The target is a toxin from Halieaceae, or possibly one domain of it: MPGFRVTPRAQDDLKNIGRYTERQWGKRQRNTYLKALEKRFGWLAENPQLGKHRTDVAEGYYSFPQGEHVVFYLIRDEGIDIIGIPHKEMDIITIFYLAE

The starting design is a 78-residue minibinder: GELSPEDQAKYDAFMNGNLSYEDYDAAAEEMRAILRRNPGAANEPPVTYYASDDEEAEGGEMTLTQVIVRALDGVELQ

Predicted complex (target, then binder):
């Protein structure tokens, strides 16, 4: 059964996503959103070629959107590695604006 | 807590990703920036998880969501 692996960077992304969603809507909505991401990771592990090939990022990278985020991963022999989960529209400048 | 109708609509949009973008320039640029700052990011030692179809691991292994939620809620094993 294929699995997925999560790098330290991607784990940090998940924690930041969790903090943001909890602040905005509460713990129940945070948990639901995180479970949706995890379910997507499992689905991608079973269907790794359904993501978009992202040579514009780096050799071998694939992406697939989930909610307001984009999952970036690499295909391995026995599954996938989740490398990063950036927001589809936010950048560093927008993050600084949210520090009110 | 329960969300107001307006907040529920915002949350639903967040969950569904409001727009069906297939090429997210901002996300791709952020990923490129991550790789420029840490070219070995893909080689950092990852943690393995299984597909999410409720397969319980023997020996009490946690799901990815459980790991993240425990970290966020401040549960410490001391």
């Amino acid at each position: 059964m294929p699995g997925f692996r999560v790098t330290p960077r991607a784990q940090d992304d998940l924690k930041n996503i969790g903090r943001y969603t909890e602040r905005q809507w509460g713990k129940r909505q945070r948990n639901t959103y995180l479970k949706a991401l995890e379910k997507r990771f499992g689905w991608l592990a079973e269907n790794p070629q359904l993501g978009k090939h992202r040579t514009d990022v780096a050799e071998g990278y694939y992406s697939f959107p989930q909610g307001e985020h984009v999952v970036f991963y690499l295909i391995r022999d026995e599954g996938i590695d989740i490398i990063g989960i950036p927001h589809k529209e936010m950048d560093i400048i927008t993050i600084f604006y949210l520090a009110e | 807590g329960e969300l107001s109708p307006e907040d529920q609509a915002k949350y639903d949009a967040f969950m569904n990703g409001n727009l069906s973008y297939e090429d997210y320039d901002a996300a791709a640029e952020e990923m490129r920036a991550i790789l420029r700052r840490n070219p070995g990011a893909a080689n950092e030692p990852p943690v393995t998880y299984y597909a999410s179809d409720d397969e319980e691991a023997e020996g009490g292994e946690m799901t990815l969501t459980q790991v993240i939620v425990r970290a966020l809620d401040g549960v410490e094993l001391q």

The binder's first helix lies against target Trp25, Gln29 and Tyr33. Its second covers target Val70, Phe72 and Pro86, with Arg9, Arg54 and Asp56 at the margins. A short binder strand pairs with target Phe4 and Val6, and the third helix rests on the target's helices around Leu14 and Glu38.

All structures and effects on binding here are computational judgments of a modelled interface, not measurements. Each mutant is built on the parent sequence, the best design so far, and its substitutions are kept only if it does better. Substitutions always refer to the binder.

In Tyr24Arg/Glu55Lys, the original tyrosine packs on target Pro65 and Val70, while the glutamate grazes Met1. Against the parent sequence, the pair is predicted to leave a poorer binder. No reliable pose emerges, so contacts cannot explain the result.

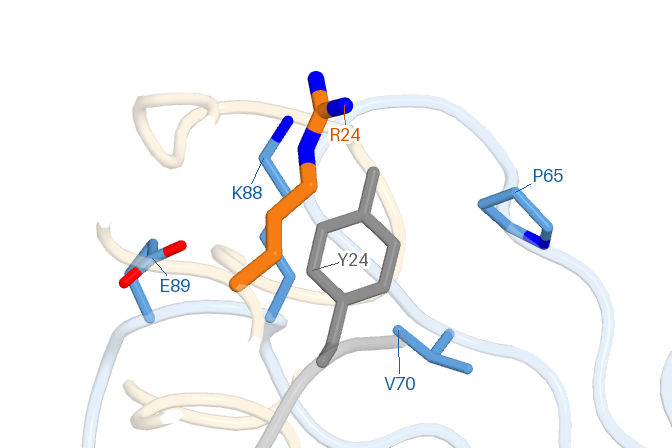
Tyr24Arg laid onto the earlier pose near target Pro65, Val70 and Lys88, with the old side chain gray, the new one orange and target residues blue. The close-ups each come from a single predicted structure, whose polar contacts are dashed; the text follows the consensus of the predictions, so the two can differ.

Ala51Val/Thr65Ile changes a loop alanine that skims target Gly42 and a third-helix threonine that packs on Lys35 and hydrogen-bonds to Glu38. Upon these substitutions, the complex is expected to form less readily. The pose is uncertain, though isoleucine's lack of a hydroxyl for Glu38 is a plausible cost.

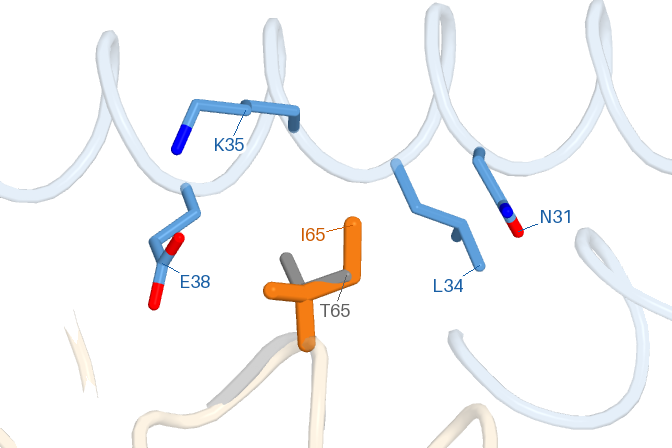
Thr65Ile beside target Leu34, Lys35 and Glu38.

Ala26Lys/Ala27Gly/Glu44Ala/Ile68Ala alters residues touching, respectively, target Glu89, the Val70/Phe72/Pro86 patch, Pro8 and the helix around Leu14. For this mutant, predicted association is strongly disfavored relative to the parent sequence. The model settles on no dependable pose. Trimming Ile68 may remove useful nonpolar surface, and glycine may loosen the second helix.

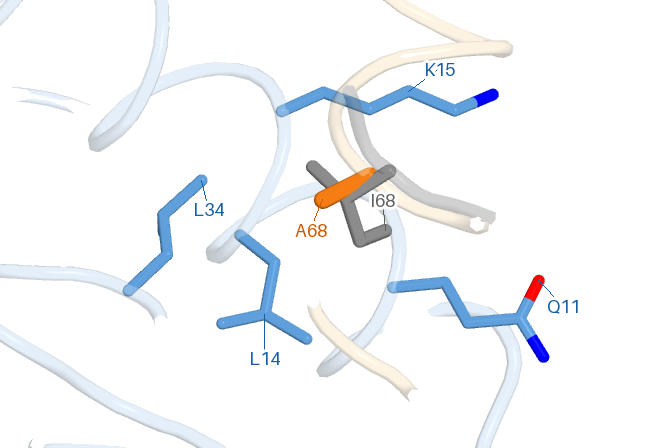
Ile68Ala beside target Gln11, Leu14 and Lys15.

Consider Tyr24Gln/Ile34Phe, in the second helix, where the tyrosine lies on target Pro65 and Val70 and the isoleucine on Arg9. The pair is predicted to improve binding and enters the parent sequence. Gln24 touches the target only lightly, while Phe34 packs on Arg9, a partner well suited to an aromatic ring. Binder Asp25 gains a salt bridge to target Arg54, and binder Ala28 reaches target Phe72. The helix may seat better, though neither substitution can claim the credit alone.

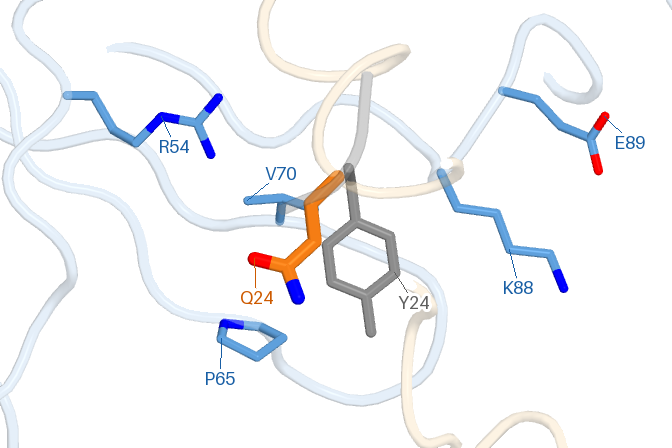
Tyr24Gln near target Arg54, Pro65 and Val70.

Gly17Leu/Ala27Tyr/Glu30Ser/Phe34Asp replaces a glycine grazing target Gly67, the alanine on the Val70 patch, and two partners of target Arg9, one salt-bridged and one packed. The set is predicted to leave a far poorer binder. Leu17 reaches target Lys88, Tyr27 hydrogen-bonds to target Asp13, and Ser30 and Asp34 both engage target Arg9. However, the pose shifts, and binder Leu3 and Tyr11 leave target Trp25. Tyrosine may be too bulky for the alanine's niche.

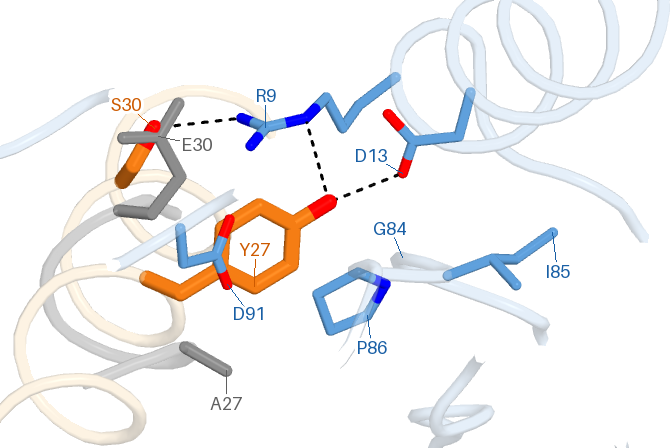
Ala27Tyr and Glu30Ser near target Arg9, Asp13 and Pro86, with the old binder laid onto the new pose.

In Gly1Trp/Ala28Leu, the terminal glycine has no lasting contact and the alanine sits on target Phe72. With these changes, the modelled complex forms less readily. The backbone of Trp1 bonds to target Arg28, and Leu28 lies on target Asp56 and Val57. The salt bridge from binder Asp25 to target Arg54 disappears, suggesting that leucine crowds this charged margin.

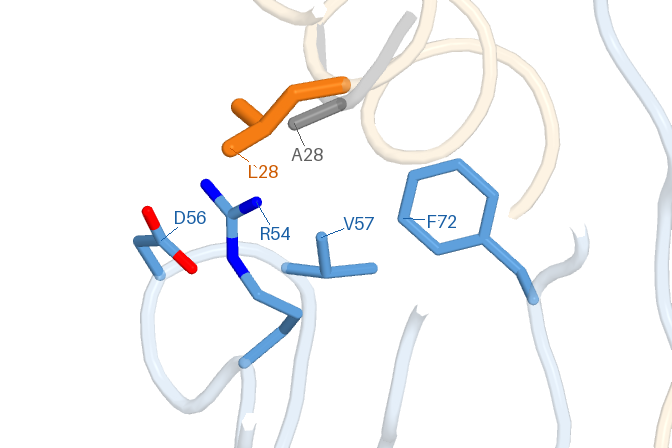
Ala28Leu among target Arg54, Asp56, Val57 and Phe72.

Phe34Ala/Leu72Phe changes the ring on target Arg9 and a third-helix leucine spanning target Lys15, Gly18 and Arg19. Association is predicted to be disfavored relative to the parent sequence. Phe72 of the binder adds a contact with target Arg30, but Ala34 hardly reaches Arg9. The lost cover on Arg9 may outweigh the gain, or the new ring may itself fit poorly.

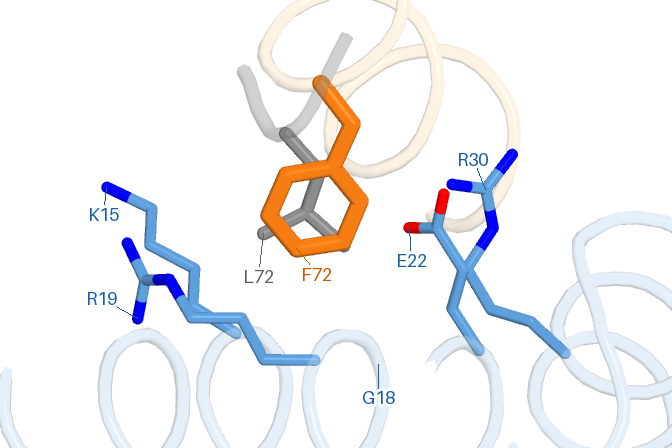
Leu72Phe against target Lys15, Gly18, Arg19 and Arg30.

Take Phe14Tyr/Ala27Gln/Phe34Glu/Leu35Met. Phe14 nestles among target Tyr20, Trp25, Tyr33 and His69, while the others touch the Val70 patch, Arg9 and Tyr61, respectively. The combination is expected to worsen binding. Gln27 bonds to the backbone of target Lys88, Glu34 salt-bridges to target Arg9, and Met35 stays on target Tyr61. The pose shifts, moving Tyr14 to target Pro65 and Val70, perhaps because its old pocket has no room for a hydroxyl.

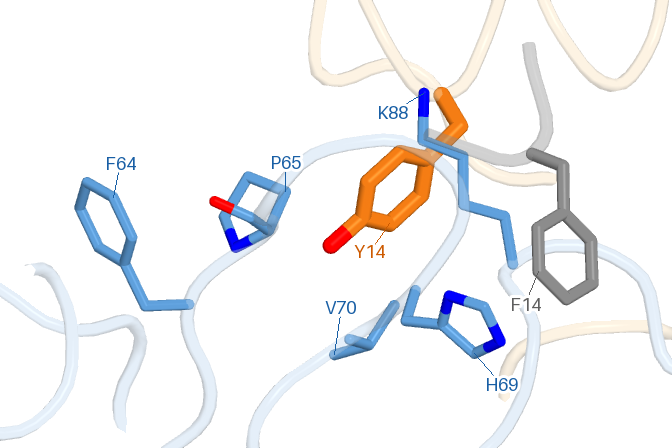
Phe14Tyr near target Pro65, His69 and Val70, with the old binder laid onto the new pose.

Lys10Val/Phe34Glu/Ala42Tyr/Tyr50Trp involves residues that brush target Trp25, pack on Arg9, graze the area around Asp81 and lie on Gly3, respectively. Against the parent sequence, the mutant is computed to be a poorer binder. Tyr42 hydrogen-bonds to target Asp81 and Glu34 pairs with target Arg9, but Val10 and Trp50 hold no stable contact. The polar gains apparently fail to repay the lost packing.

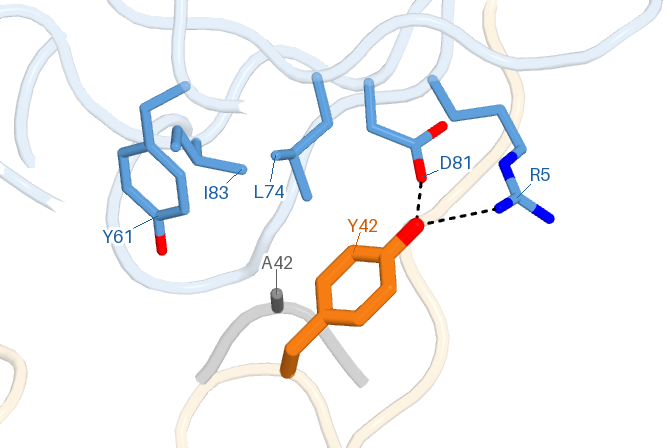
Ala42Tyr near target Tyr61, Leu74 and Asp81.

In Lys10Arg/Tyr11Phe, the lysine brushes target Trp25, and the tyrosine packs on Trp25 and Gln29 and bonds to the latter's backbone. Upon these substitutions, the complex is predicted to form more readily, and both are carried forward. Arg10 packs on target Trp25 and hydrogen-bonds to target Gln24. Phe11 gives up the hydrogen bond but adds target Thr32, and binder Asp7 gains a backbone bond with Trp25. Arginine's flat, hydrogen-bonding tip probably suits this edge, although the pair is tested only together.

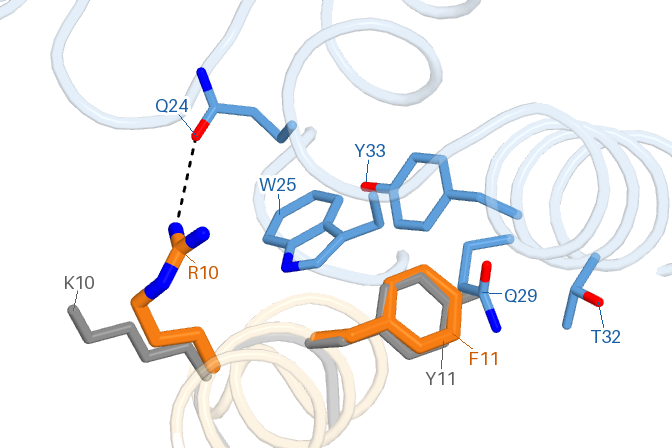
Tyr11Phe and Lys10Arg around target Gln24, Trp25, Gln29 and Thr32.

Ala13Phe/Leu72Phe enlarges an alanine grazing target Glu68 and the leucine over target Gly18. For this mutant, modelled association is strongly disfavored. Phe13 gains no real contact. The ring at 72 again reaches target Arg30, and binder Asp73 loses its salt bridge to target Lys27. The ring may disturb its neighbor, but the contacts hardly explain so large a drop.

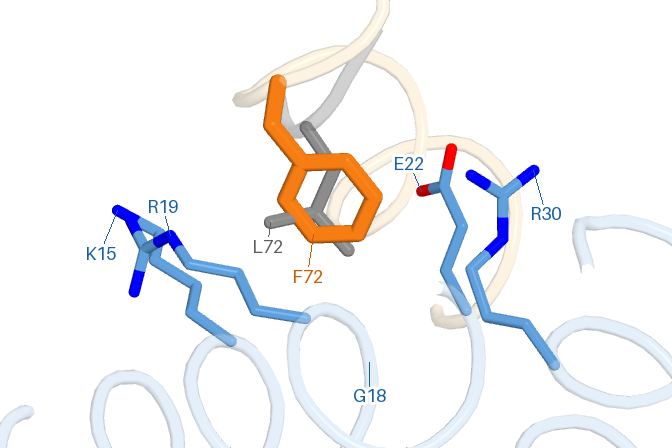
Leu72Phe near target Gly18, Arg19, Glu22 and Arg30.

Consider Gln24Tyr/Ala28Lys/Phe34Gln/Val47Phe. The first three residues rest on target Pro65 and Val70, Phe72, and Arg9, while the valine pairs backbones with target Val6. The set is predicted to worsen binding greatly. Tyr24 adds target Lys88, Gln34 stays on target Arg9, and Phe47 keeps the strand pairing. Lys28 salt-bridges to target Asp56 but sits near the like-charged Arg54, which loses its bridge to binder Asp25. As with leucine, a larger residue at 28 seems to upset this margin.

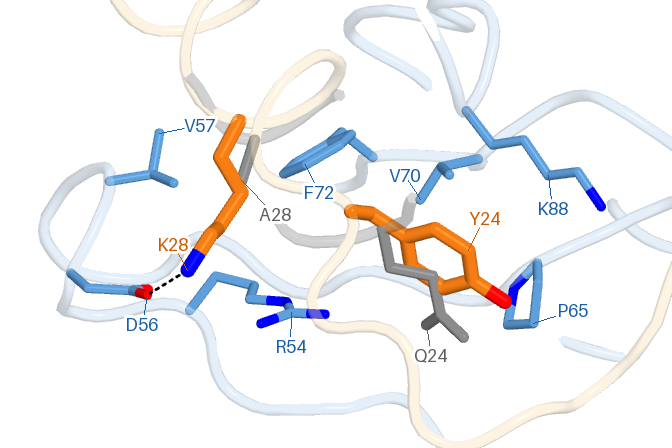
Ala28Lys and Gln24Tyr near target Arg54, Asp56, Pro65 and Val70.

In Asp7Glu/Gln8Arg/Pro46Ala/Thr48Glu, the aspartate makes a backbone bond with target Trp25, the glutamine has no lasting partner, and the proline and threonine flank target Arg5. The set is predicted to give a better binder and joins the parent sequence. The contacts stay the same, so they do not explain the gain. Glu48 may complement the positive charge of target Arg5, although no salt bridge is modelled.

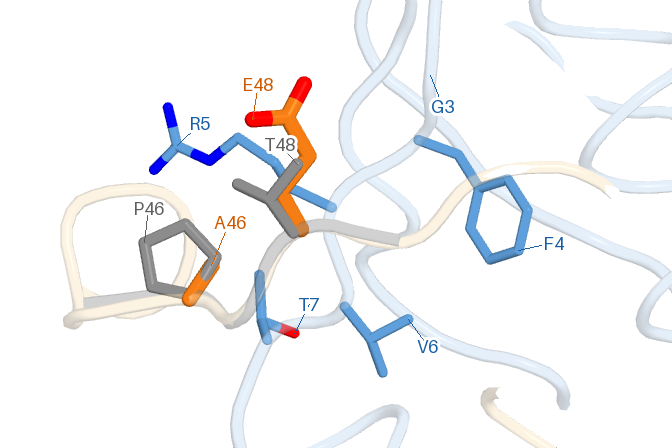
Pro46Ala and Thr48Glu along target Phe4, Arg5, Val6 and Thr7.

Phe14Met/Glu48Asp changes the ring in the target's aromatic pocket and the glutamate on target Arg5. With this pair, the complex is expected to form less readily. Asp48 still packs on Arg5, but Met14 loses target Tyr20, His69 and the backbone bond with Glu68. A flexible chain probably fills the pocket less well than a phenyl ring.

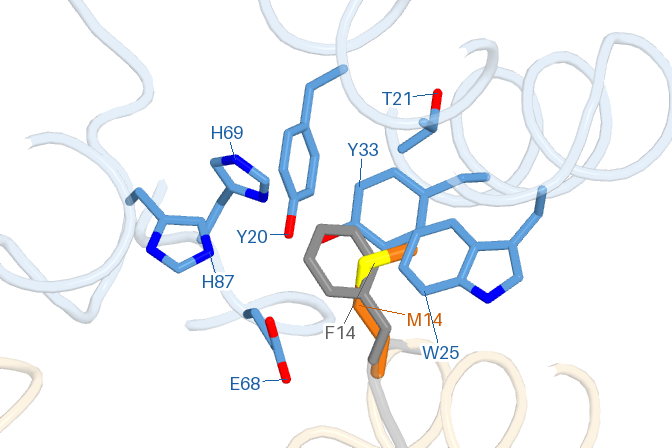
Phe14Met among target Tyr20, Trp25, Tyr33 and His69.

Glu7Tyr/Arg10Gly alters two neighbors of target Trp25, of which the arginine also bonds to target Gln24. Predicted association is disfavored relative to the parent sequence. Tyr7 keeps the backbone bond and packs on Trp25, but Gly10 barely reaches it and loses Gln24. Glycine may also weaken the first helix.

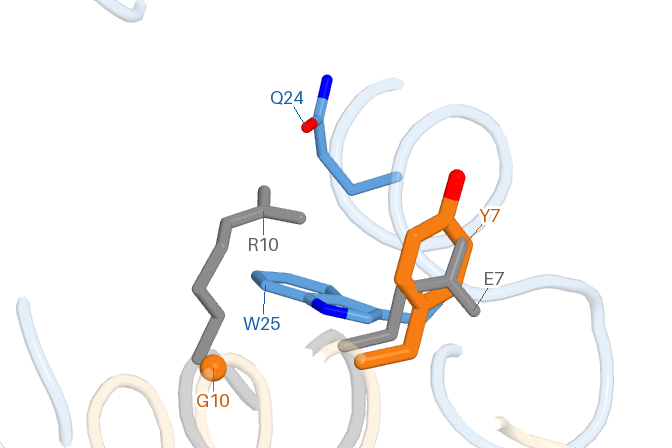
Glu7Tyr and Arg10Gly beside target Gln24 and Trp25.

Take Asp25Glu/Tyr49Arg, where the aspartate salt-bridges to target Arg54 and the tyrosine pairs backbones with target Phe4 while covering Phe4 and Val6. The pair is computed to worsen binding. Glu25 keeps the bridge, whereas Arg49 loses the pairing, and binder residues 44, 46 and 48 lose contacts too. The strand seems to need the tyrosine's ring on this nonpolar surface.

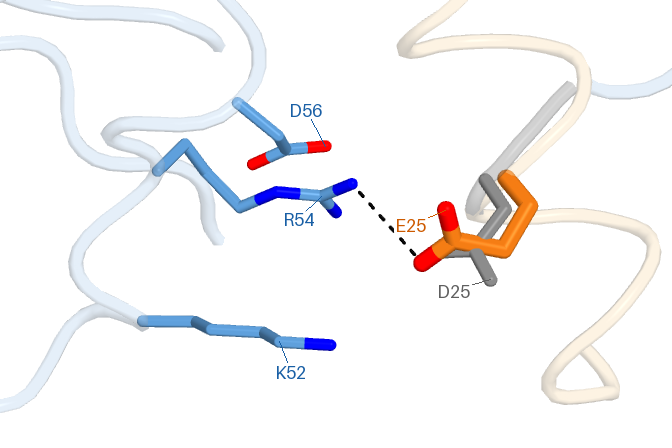
Asp25Glu near target Lys52, Arg54 and Asp56.

Arg10Tyr/Met31Thr replaces the arginine on target Gln24 and Trp25 and a methionine spanning target Phe72, Ile83, Gly84 and Pro86. Against the parent sequence, it is predicted to leave a much poorer binder. Tyr10 keeps Trp25 but loses the hydrogen bond, and Thr31 reaches only target Val57 and Phe72. A short, polar threonine likely leaves this hydrophobic patch underfilled.

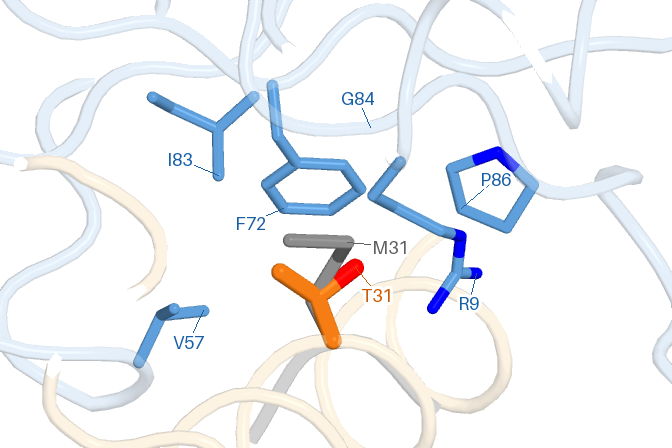
Met31Thr near target Val57, Phe72, Ile83 and Pro86.

In Leu19Phe/Ala27Leu, the loop leucine touches target Pro65, Glu68 and Lys88, and the alanine sits on the Val70 patch. Upon these substitutions, the modelled complex forms less readily. Phe19 moves toward target His69 and Val70, and Leu27 adds target His87 and Lys88, but binder Asp23 and Gln24 lose contacts. The extra bulk may push the start of the second helix away.

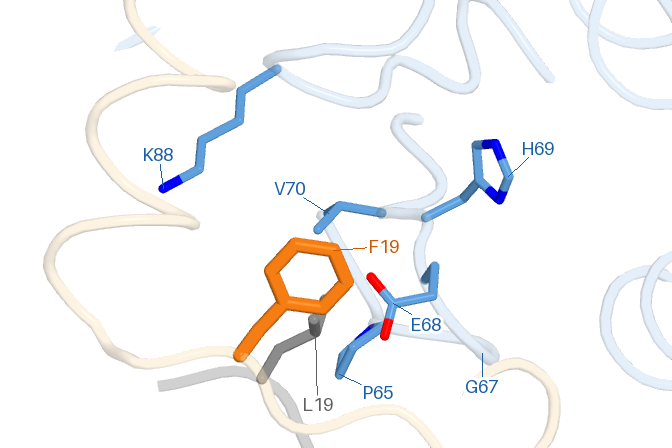
Leu19Phe near target Pro65, Glu68, His69 and Val70.

Glu7Asp/Tyr21Glu changes the residue making a backbone bond with target Trp25 and a tyrosine with no lasting contact. Predicted association is on par with the parent sequence, which is retained. Asp7 keeps the bond, and Glu21 gains a salt bridge to target Lys52. A bridge at the rim may be worth little, or be offset as binder Gln24 leaves target Val70.

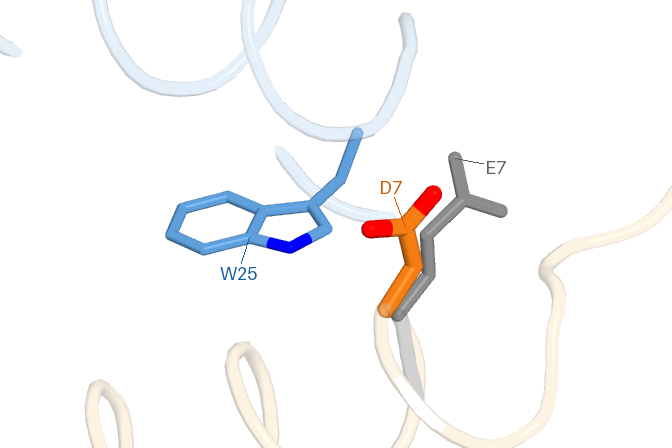
Glu7Asp beside target Trp25.

The best design carries Asp7Glu/Gln8Arg/Lys10Arg/Tyr11Phe/Tyr24Gln/Ile34Phe/Pro46Ala/Thr48Glu. It has a confidently modelled interface and is predicted to bind far better than the starting design: GELSPEERARFDAFMNGNLSYEDQDAAAEEMRAFLRRNPGAANEPAVEYYASDDEEAEGGEMTLTQVIVRALDGVELQ

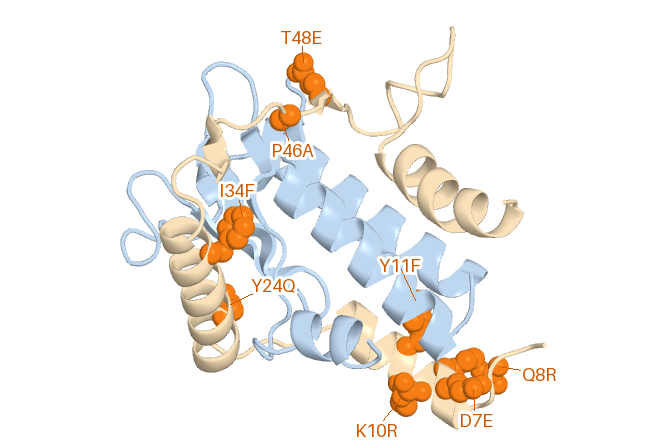
The final complex, with the target pale blue, the binder pale orange and side chains that differ from the start as orange spheres.

Because substitutions come in groups, preferences at single positions are inferences. On the binder's first helix, the predictions favor phenylalanine at 14 for the target's aromatic pocket, with Arg10 and Phe11 around target Trp25. On the second, they favor glutamine at 24, small alanines at 27 and 28, a long nonpolar methionine at 31 and an aromatic ring at 34 against target Arg9. Binder Asp25 and Glu30 supply acids for target Arg54 and Arg9.

The favored strand keeps Val47 and Tyr49 paired with target Val6 and Phe4. The third helix keeps aliphatic Leu64, Ile68 and Leu72, a hydroxyl at 65 for target Glu38, and Asp73 for target Lys27 and Arg30.

The predictions argue against adding bulk at binder positions 27, 28 or 72, shrinking 31 or 68, putting glycine in the helices, and trading the rings at 14, 34 or 49 for other side chains, even when the trade offers a new salt bridge.